Client: My target is a DUF922 domain-containing protein from Aquimonas, possibly just one domain of it.

The target sequence is: MRRLGARLAIVAATSGLAAPAWADGAAIVVRELALPVEARSARAALARLYEDERLRAHALTRSRLTLRLELMPEARATAASADPNPGWERCPTLSQRERTASECRPRACRLSDFEVGMEIDVLIPEWQPLRTPDADELTLWEGVQTRLRQHEQRHREHAEVAAQHLHARLAERLGRVEDVDCLHLQTQLENLRETEVQNLRLRDRVFDETSAEAMKLRRRTR

My starting nanobody, numbered sequentially along its chain, is: QVQLQESGGGLVQAGGSLRLSCAKSGRFFGVTAMGWFRQAPGKEREFVAAIRKLGGITNYADSVKGRFTILRDKGMNTAYLQMNSLEPEDTAVYYCAARRLRPGGTGADIFWGQGTQVTVSS

Predicted structure:
Amino acid sequence: MRRLGARLAIVAATSGLAAPAWADGAAIVVRELALPVEARSARAALARLYEDERLRAHALTRSRLTLRLELMPEARATAASADPNPGWERCPTLSQRERTASECRPRACRLSDFEVGMEIDVLIPEWQPLRTPDADELTLWEGVQTRLRQHEQRHREHAEVAAQHLHARLAERLGRVEDVDCLHLQTQLENLRETEVQNLRLRDRVFDETSAEAMKLRRRTR
Amino acid sequence: QVQLQESGGGLVQAGGSLRLSCAKSGRFFGVTAMGWFRQAPGKEREFVAAIRKLGGITNYADSVKGRFTILRDKGMNTAYLQMNSLEPEDTAVYYCAARRLRPGGTGADIFWGQGTQVTVSS
Repeated sequence: MRRLGARLAIVAATSGLAAPAWADGAAIVVRELALPVEARSARAALARLYEDERLRAHALTRSRLTLRLELMPEARATAASADPNPGWERCPTLSQRERTASECRPRACRLSDFEVGMEIDVLIPEWQPLRTPDADELTLWEGVQTRLRQHEQRHREHAEVAAQHLHARLAERLGRVEDVDCLHLQTQLENLRETEVQNLRLRDRVFDETSAEAMKLRRRTR
Repeated sequence: QVQLQESGGGLVQAGGSLRLSCAKSGRFFGVTAMGWFRQAPGKEREFVAAIRKLGGITNYADSVKGRFTILRDKGMNTAYLQMNSLEPEDTAVYYCAARRLRPGGTGADIFWGQGTQVTVSS
């Protein structure tokens, strides 16, 4: 019987209230995915992991940072009562002819709600023995999986930090009337998400390079 | 300020159903989640269910999974708790809560309703 499985795990961020929908910060979803590895022995299965170009070309932890926004255009009258003349600051991009014939009052926009999500898939190799393994082989493989889970836990932590950092950046903007239209504000906020993704990818790459000695232990001696 | 008004509590026999409603009022932004908590006599207030505004993510206490369903309208002006297969152990004061992110900073404020009594008789 073969099981292709994914386990969905939700990590709560708030102390005292372990409730993901109620948690402070980003909505984080972690899913374990099985990667079957067929081999006659635990050492052969391990050797296949080290030589599998898909594993070398793909991270065992895959993350997807999502951003949902609710943006409210502000009525110029409401924004004007809060600012002396906010529209005129946008007028320098218009010619003098455009200013005399048009409303020189760019629309304002407010971030009224947001959600930062992080979907994390952790790829865990599962040895499928081609013949009955002995107890020593089962113990060896369990040790391999434990070390892989510990390594991928760091990638999970990096992804969780990235999501919480983006959440904090957006919380700073929440409710603030911005002197740009909603399309421009949406672009600014999406650029924050993209920057965070790039930084996360770099942090993960550096971590993998720094921990190469631990990976060598799976194929050689201590 | 966020104000919450609960309704739908009452007395019900074991195995019965009740539906609680919570309407939030006032103009405000940043309410990211609504939820239900309960407090039985002599016990601490405990989490029951929550739902997020964006994406509609829900979660439940283990003791109510499969029996209770949290729902909301699209704008999350109202949250509902459908309670089925009620047991005497579900007897408590049920509180609606709303979680609002603080503008311009980190952290959240939690606003509580006044509670509605649910009594499940055997």

Where does it sit?

Consultant: Across the target's loop from Ala19 to Ala26, the strand segments Arg68 to Glu70 and Ser112 to Glu115, and the helix bearing His167 and Ala171. Every structure and binding outcome here is computed rather than measured. Each variant is compared with the parent sequence, meaning the best design so far.

Client: What's the predicted effect of L54F, in CDR2, on binding?

Consultant: Positive, so it enters the parent sequence. Leu54 lies against the target's Arg68, Asp113, Phe114 and Glu115. The ring keeps all four and adds Glu70, perhaps covering these strands more fully. The binder's Gly30 also gains a backbone hydrogen bond to Asp113.

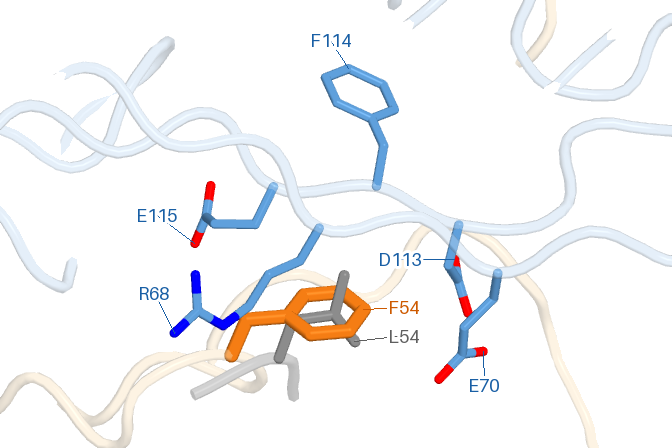
L54F near the target's Arg68, Glu70 and Asp113 to Glu115, with the old side chain gray, the new one orange and target residues blue. In every panel, a dashed line is a polar contact in that particular model; the text follows the consensus of the predictions, so the two can differ.

Client: Does F29Y, in CDR1, render the binder less effective?

Consultant: No, it is predicted to be about equally effective, and the parent sequence stays. Phe29 touches the target's Ser112 and Gly175. Tyrosine keeps Ser112 and trades Gly175 for Arg110, with no hydrogen bond from its hydroxyl.

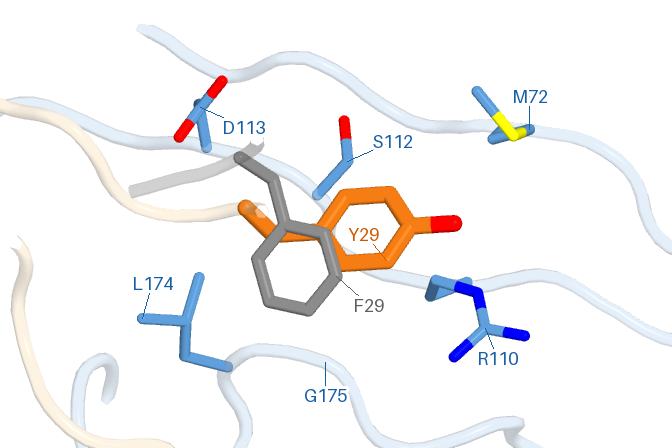
F29Y beside the target's Arg110, Ser112 and Gly175.

Client: Suppose G55S were introduced into CDR2. What would happen to binding?

Consultant: It is predicted to improve greatly, and we carry it forward. Gly55 has no stable contact, whereas serine hydrogen-bonds to the target's Glu115 through both backbone and side chain. A small hydroxyl suits a carboxylate partner, which plausibly outweighs the contacts lost in CDR3.

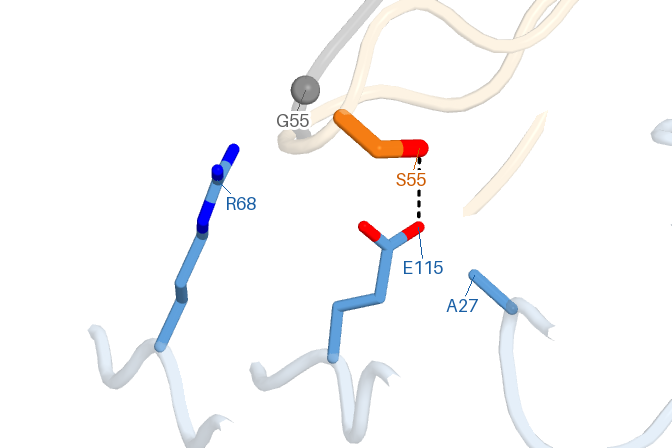
G55S with the target's Ala27, Arg68 and Glu115.

Client: What does I57S, also in CDR2, do to binding?

Consultant: The predicted effect is negative, so we keep Ile57. It rests against the target's Ala27, while serine only grazes Ala21, and the binder's Ser55 loses its side-chain bond to Glu115. Nonpolar bulk here may help seat the loop.

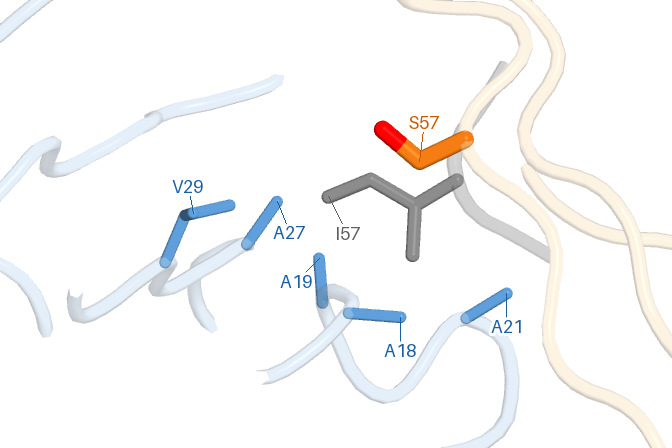
I57S near the target's Ala21, Ala27 and Val29.

Client: Does S55T make the binder less effective?

Consultant: Yes, less effective in the prediction, so Ser55 stays. Threonine preserves both hydrogen bonds to the target's Glu115, so the local contacts don't explain it. Contacts reshuffle elsewhere, with the binder's Phe47 leaving Trp22, and the extra methyl may subtly alter the fit.

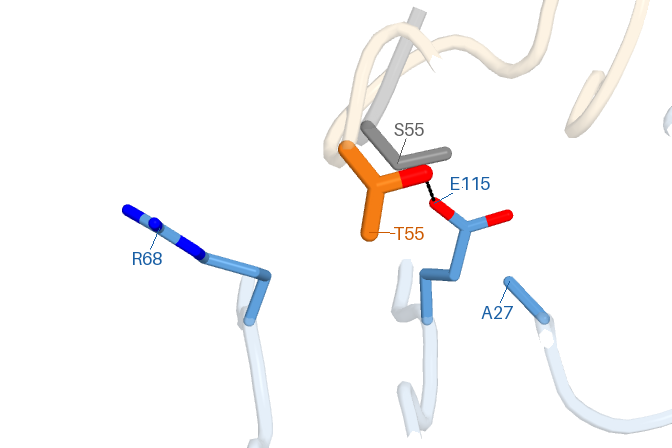
S55T beside the target's Arg68 and Glu115.

Client: Suppose F29W and G105N went in together. What then?

Consultant: Little change is predicted, and neither is kept. Trp29 retains the target's Ser112 but exchanges Met72 and Arg110 for Leu174 and Gly175. In CDR3, Gly105 skims Ala171 and Glu172, while asparagine meets Ala168. The larger side chains find different neighbors without evident net benefit.

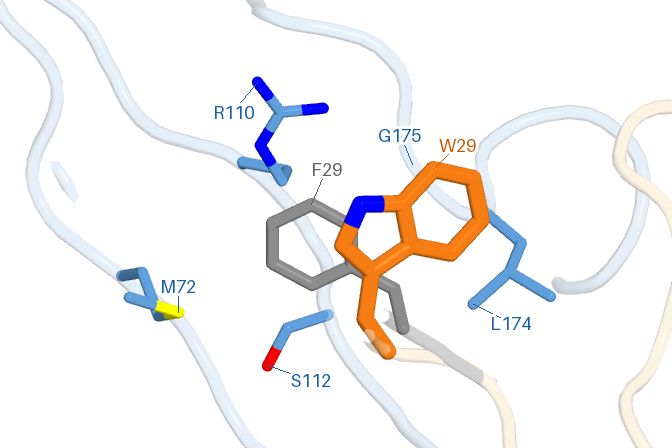
F29W among the target's Met72, Arg110, Ser112, Leu174 and Gly175.

Client: What's the effect of T32H, in CDR1, combined with F54L?

Consultant: Positive, by the prediction, and both join the parent sequence. Thr32 brushes the target's Phe114; histidine also reaches Ala23 and Asp113, just as lightly. Leu54 keeps the ring's contacts and adds Leu69, although the binder's Arg52 loses its salt bridge to Glu115. Leucine fared worse than phenylalanine earlier, but the background now differs, so neither substitution can take the credit alone.

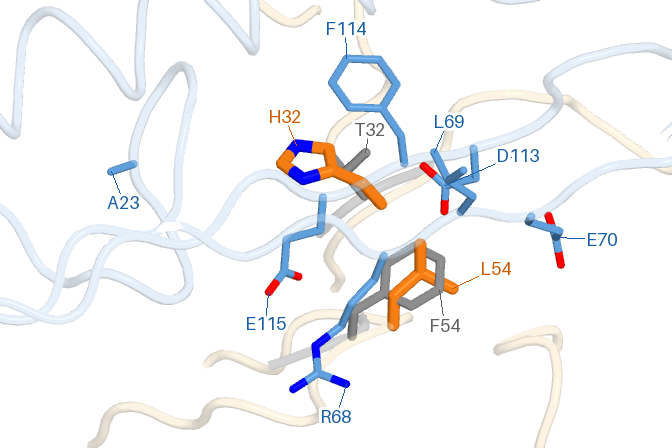
F54L and T32H with the target's Ala23, Arg68, Leu69 and Asp113 to Glu115.

Client: Do G30N and L54A together render the binder less effective?

Consultant: Yes, far less, the prediction says, and both are dropped. Ala54 keeps the target's Arg68 and Glu115 but loses Leu69, Asp113 and Phe114. In CDR1, Asn30 replaces glycine's backbone-to-backbone bond with Ser112 by a side-chain one, and neighboring Phe29 loses Ser112 and Gly175. Lost bulk at 54 is a plausible cause, but either substitution could contribute.

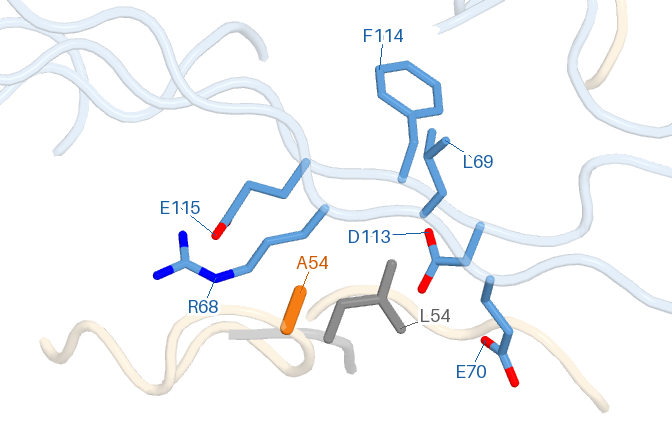
L54A against the target's Arg68, Leu69 and Asp113 to Glu115.

Client: Suppose we introduced L54H with T58A. How would binding fare?

Consultant: It is expected to weaken sharply, so we keep neither. His54 hydrogen-bonds to the target's Asp113 and touches Glu70, but gives up Leu69 and Phe114. Ala58, in CDR2, loses threonine's faint contact with Ala21, and the whole pose shifts. A polar ring may suit this patch poorly, though the pairing leaves that unproven.

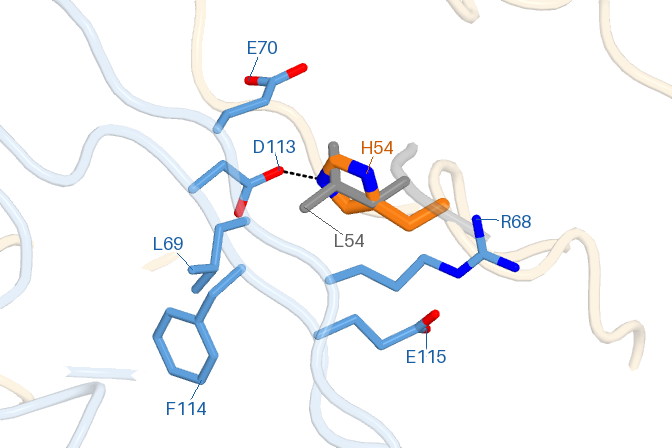
L54H with the target's Arg68 to Glu70 and Asp113 to Glu115.

Client: What's the effect of N59R, in CDR2?

Consultant: Strongly negative in the prediction, so Asn59 remains. It nestles against the target's Ala19, Pro20 and Ala21 and hydrogen-bonds to the Ala21 backbone. Arginine loses all that and merely grazes Trp22 in a shifted pose. It is probably too long for such a close fit.

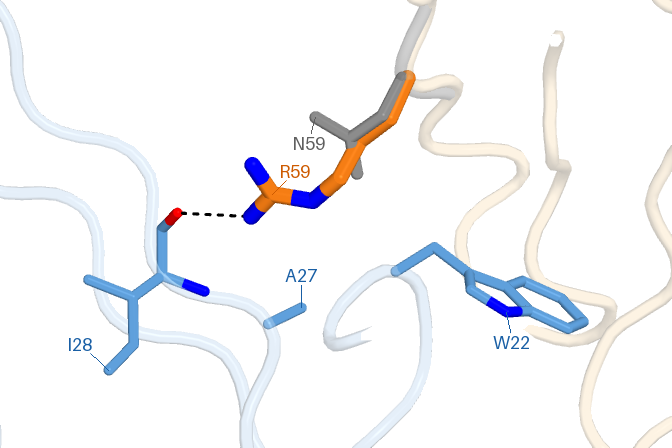
N59R, with the old binder laid onto the new pose, near the target's Trp22, Ala27 and Ile28.

Client: Does R52F, in the same loop, leave the binder less effective?

Consultant: Yes, predicted binding is much weaker, and we keep Arg52. It hydrogen-bonds to the target's backbone at Pro20, Ala23 and Gly25. Phenylalanine still touches Ala27 and Glu115 but cannot donate those bonds, and the binder's Asn59 loses its bond to Ala21. Bulk alone seems insufficient.

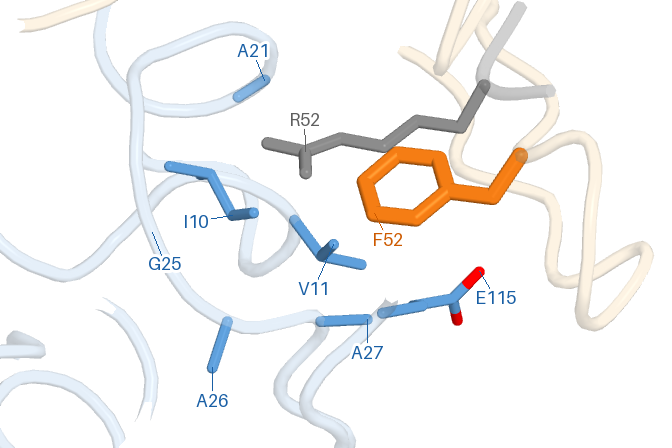
R52F near the target's Ala21, Gly25, Ala27 and Glu115.

Client: Suppose T58D were introduced. What would happen?

Consultant: Hardly any change is predicted, so the parent sequence stands. Threonine and aspartate both just skim the target's Ala21, suggesting that this position is peripheral enough to tolerate a charge.

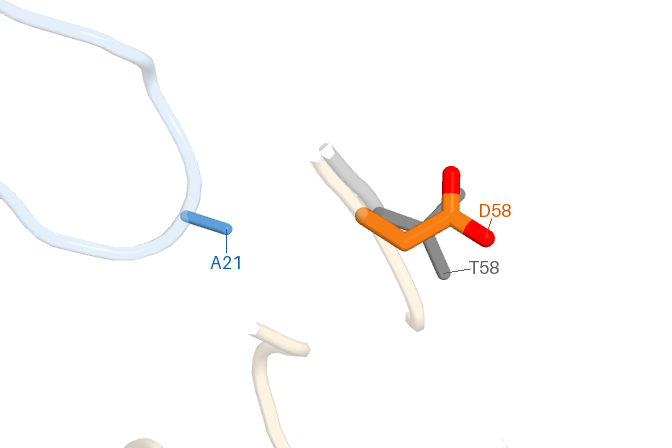
T58D beside the target's Ala21.

Client: What's the predicted effect of I57M?

Consultant: Neutral, and it isn't adopted. Ile57 now touches the target's Ala21, and methionine adds Pro20, Ala27 and Val29. However, the binder's Thr106 loses Gly25 and His167, which may offset that. Given serine's result, a sizable nonpolar residue seems sufficient here.

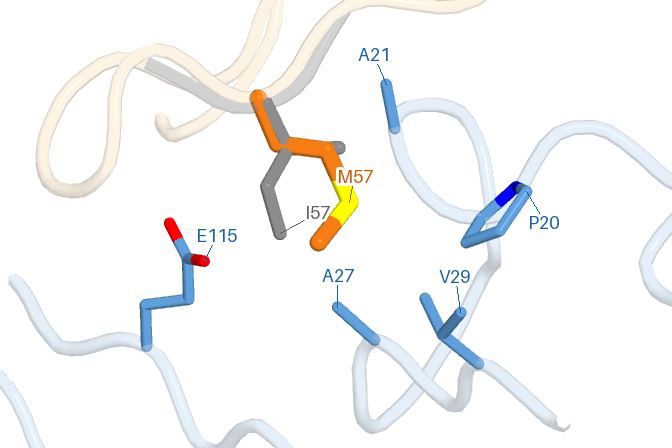
I57M among the target's Pro20, Ala21, Ala27 and Val29.

Client: Does R52D render the binder less effective?

Consultant: Yes, it is predicted to be far less effective, and Arg52 stays. No reliable pose emerges, so there are no new contacts to read. Presumably aspartate, like phenylalanine, cannot replace arginine's bonds to the target's backbone, and it would also bring negative charge near Glu115.

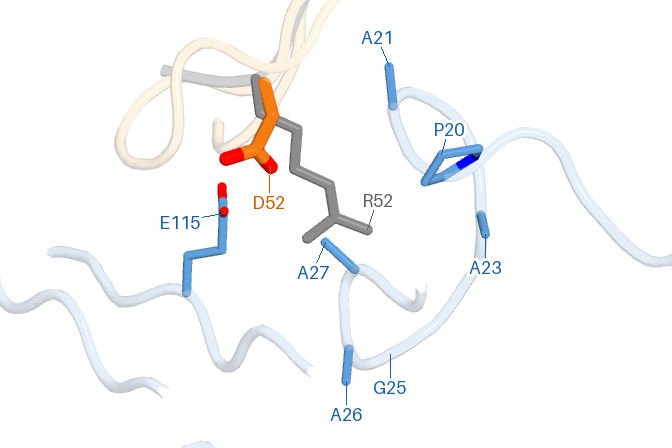
R52D laid onto the earlier design's pose, with the target's Pro20, Ala23, Gly25 and Glu115.

Client: Suppose G107E went into CDR3. What would binding do?

Consultant: It is expected to stay much the same, so Gly107 remains. Glycine brushes the target's Asp24. Glutamate presses closer, putting like charges together, while the binder's Ala108 gains a backbone hydrogen bond to Asp24. These effects may cancel.

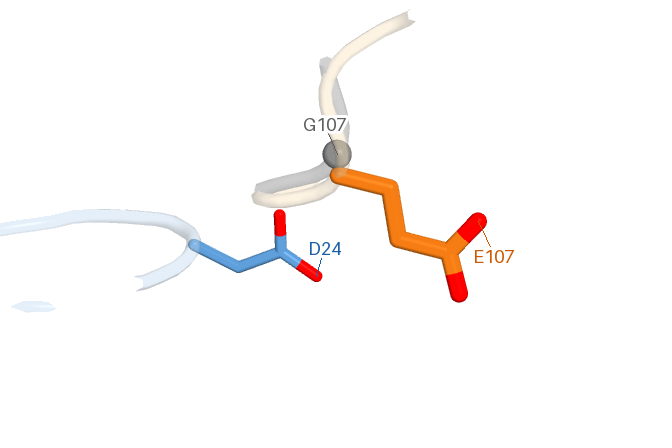
G107E next to the target's Asp24.

Client: What's the effect of S55R on binding?

Consultant: Negative, as modelled, so we keep serine, which touches the target's Arg68 and hydrogen-bonds to Glu115. Arginine gains a bond to Thr66 and a salt bridge to Glu119, but bonds to Glu115 only through its backbone and brings positive charge close to Arg68. That repulsion may matter, and together with threonine's result it suggests this spot prefers serine's small size.

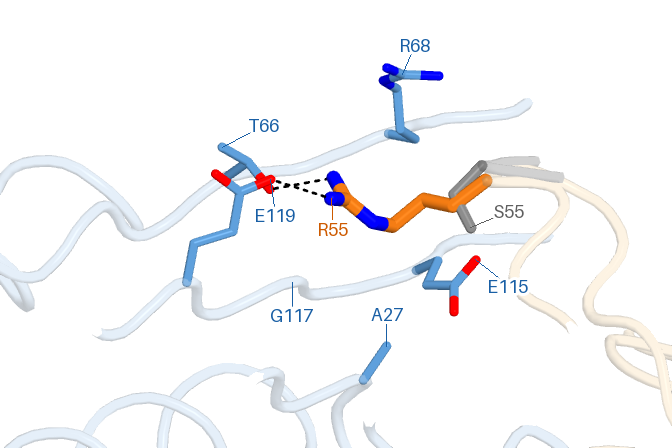
S55R among the target's Thr66, Arg68, Glu115 and Glu119.

Client: Does L101V, in CDR3, make the binder less effective?

Consultant: No, about equally effective by the prediction, and it isn't carried forward. Leu101 touches the target's Phe114 and Leu174. Valine keeps both and adds His167 and Ala171, while the binder's Thr106 loses Gly25 and His167. Either aliphatic side chain seems to suit this largely nonpolar patch.

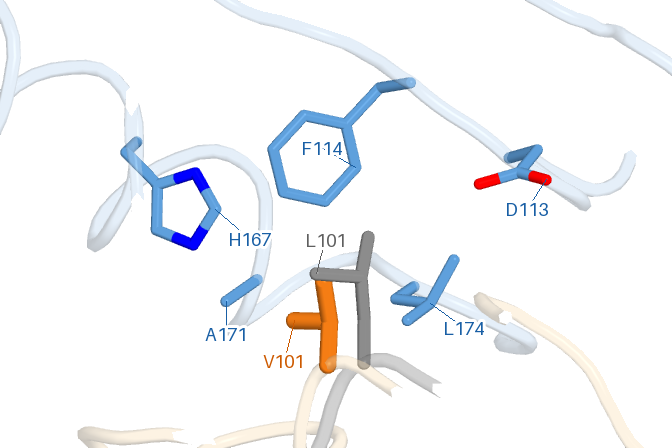
L101V with the target's Phe114, His167, Ala171 and Leu174.

Client: Which design comes out best overall?

Consultant: The one carrying T32H and G55S, with position 54 back at leucine. It is predicted to bind far better than the starting design, with a confidently modelled interface.

Its sequence is: QVQLQESGGGLVQAGGSLRLSCAKSGRFFGVHAMGWFRQAPGKEREFVAAIRKLSGITNYADSVKGRFTILRDKGMNTAYLQMNSLEPEDTAVYYCAARRLRPGGTGADIFWGQGTQVTVSS

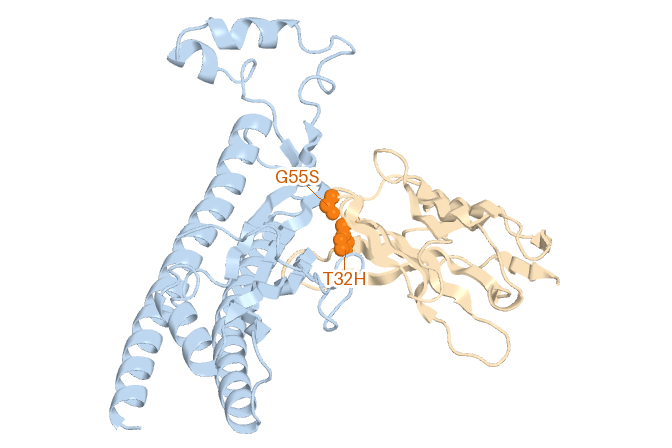
The whole final complex, with the target pale blue, the binder pale orange and the side chains that differ from the start as orange spheres.

Client: So what does this target want from a binder?

Consultant: The predictions favor a closely fitted CDR2. They prefer arginine at 52 and asparagine at 59 for hydrogen bonds to the backbone of the target's loop, and serine at 55 facing Glu115. Leucine or phenylalanine at 54 covers the strands, and isoleucine or methionine serves at 57. His32 belongs to the best design, though its own contribution is unresolved.

Around these, the binder's Ala33, Phe37, Ala50, Ala97 and Arg99 surround the target's Trp22. Lys53 pairs with Glu70 and Asp113, and Arg99 with Asp24, although none of those binder positions is varied here. There appears to be latitude at 58 and 107, among aromatics at 29, and between leucine and valine at 101.

The predictions argue against phenylalanine or aspartate at 52, arginine at 59, serine at 57, and glycine, threonine or arginine at 55. Alanine and histidine at 54 are suspect too, though each appears only alongside another substitution. Above all, they favor preserving the hydrogen bonds to the target's loop over simply adding contacts.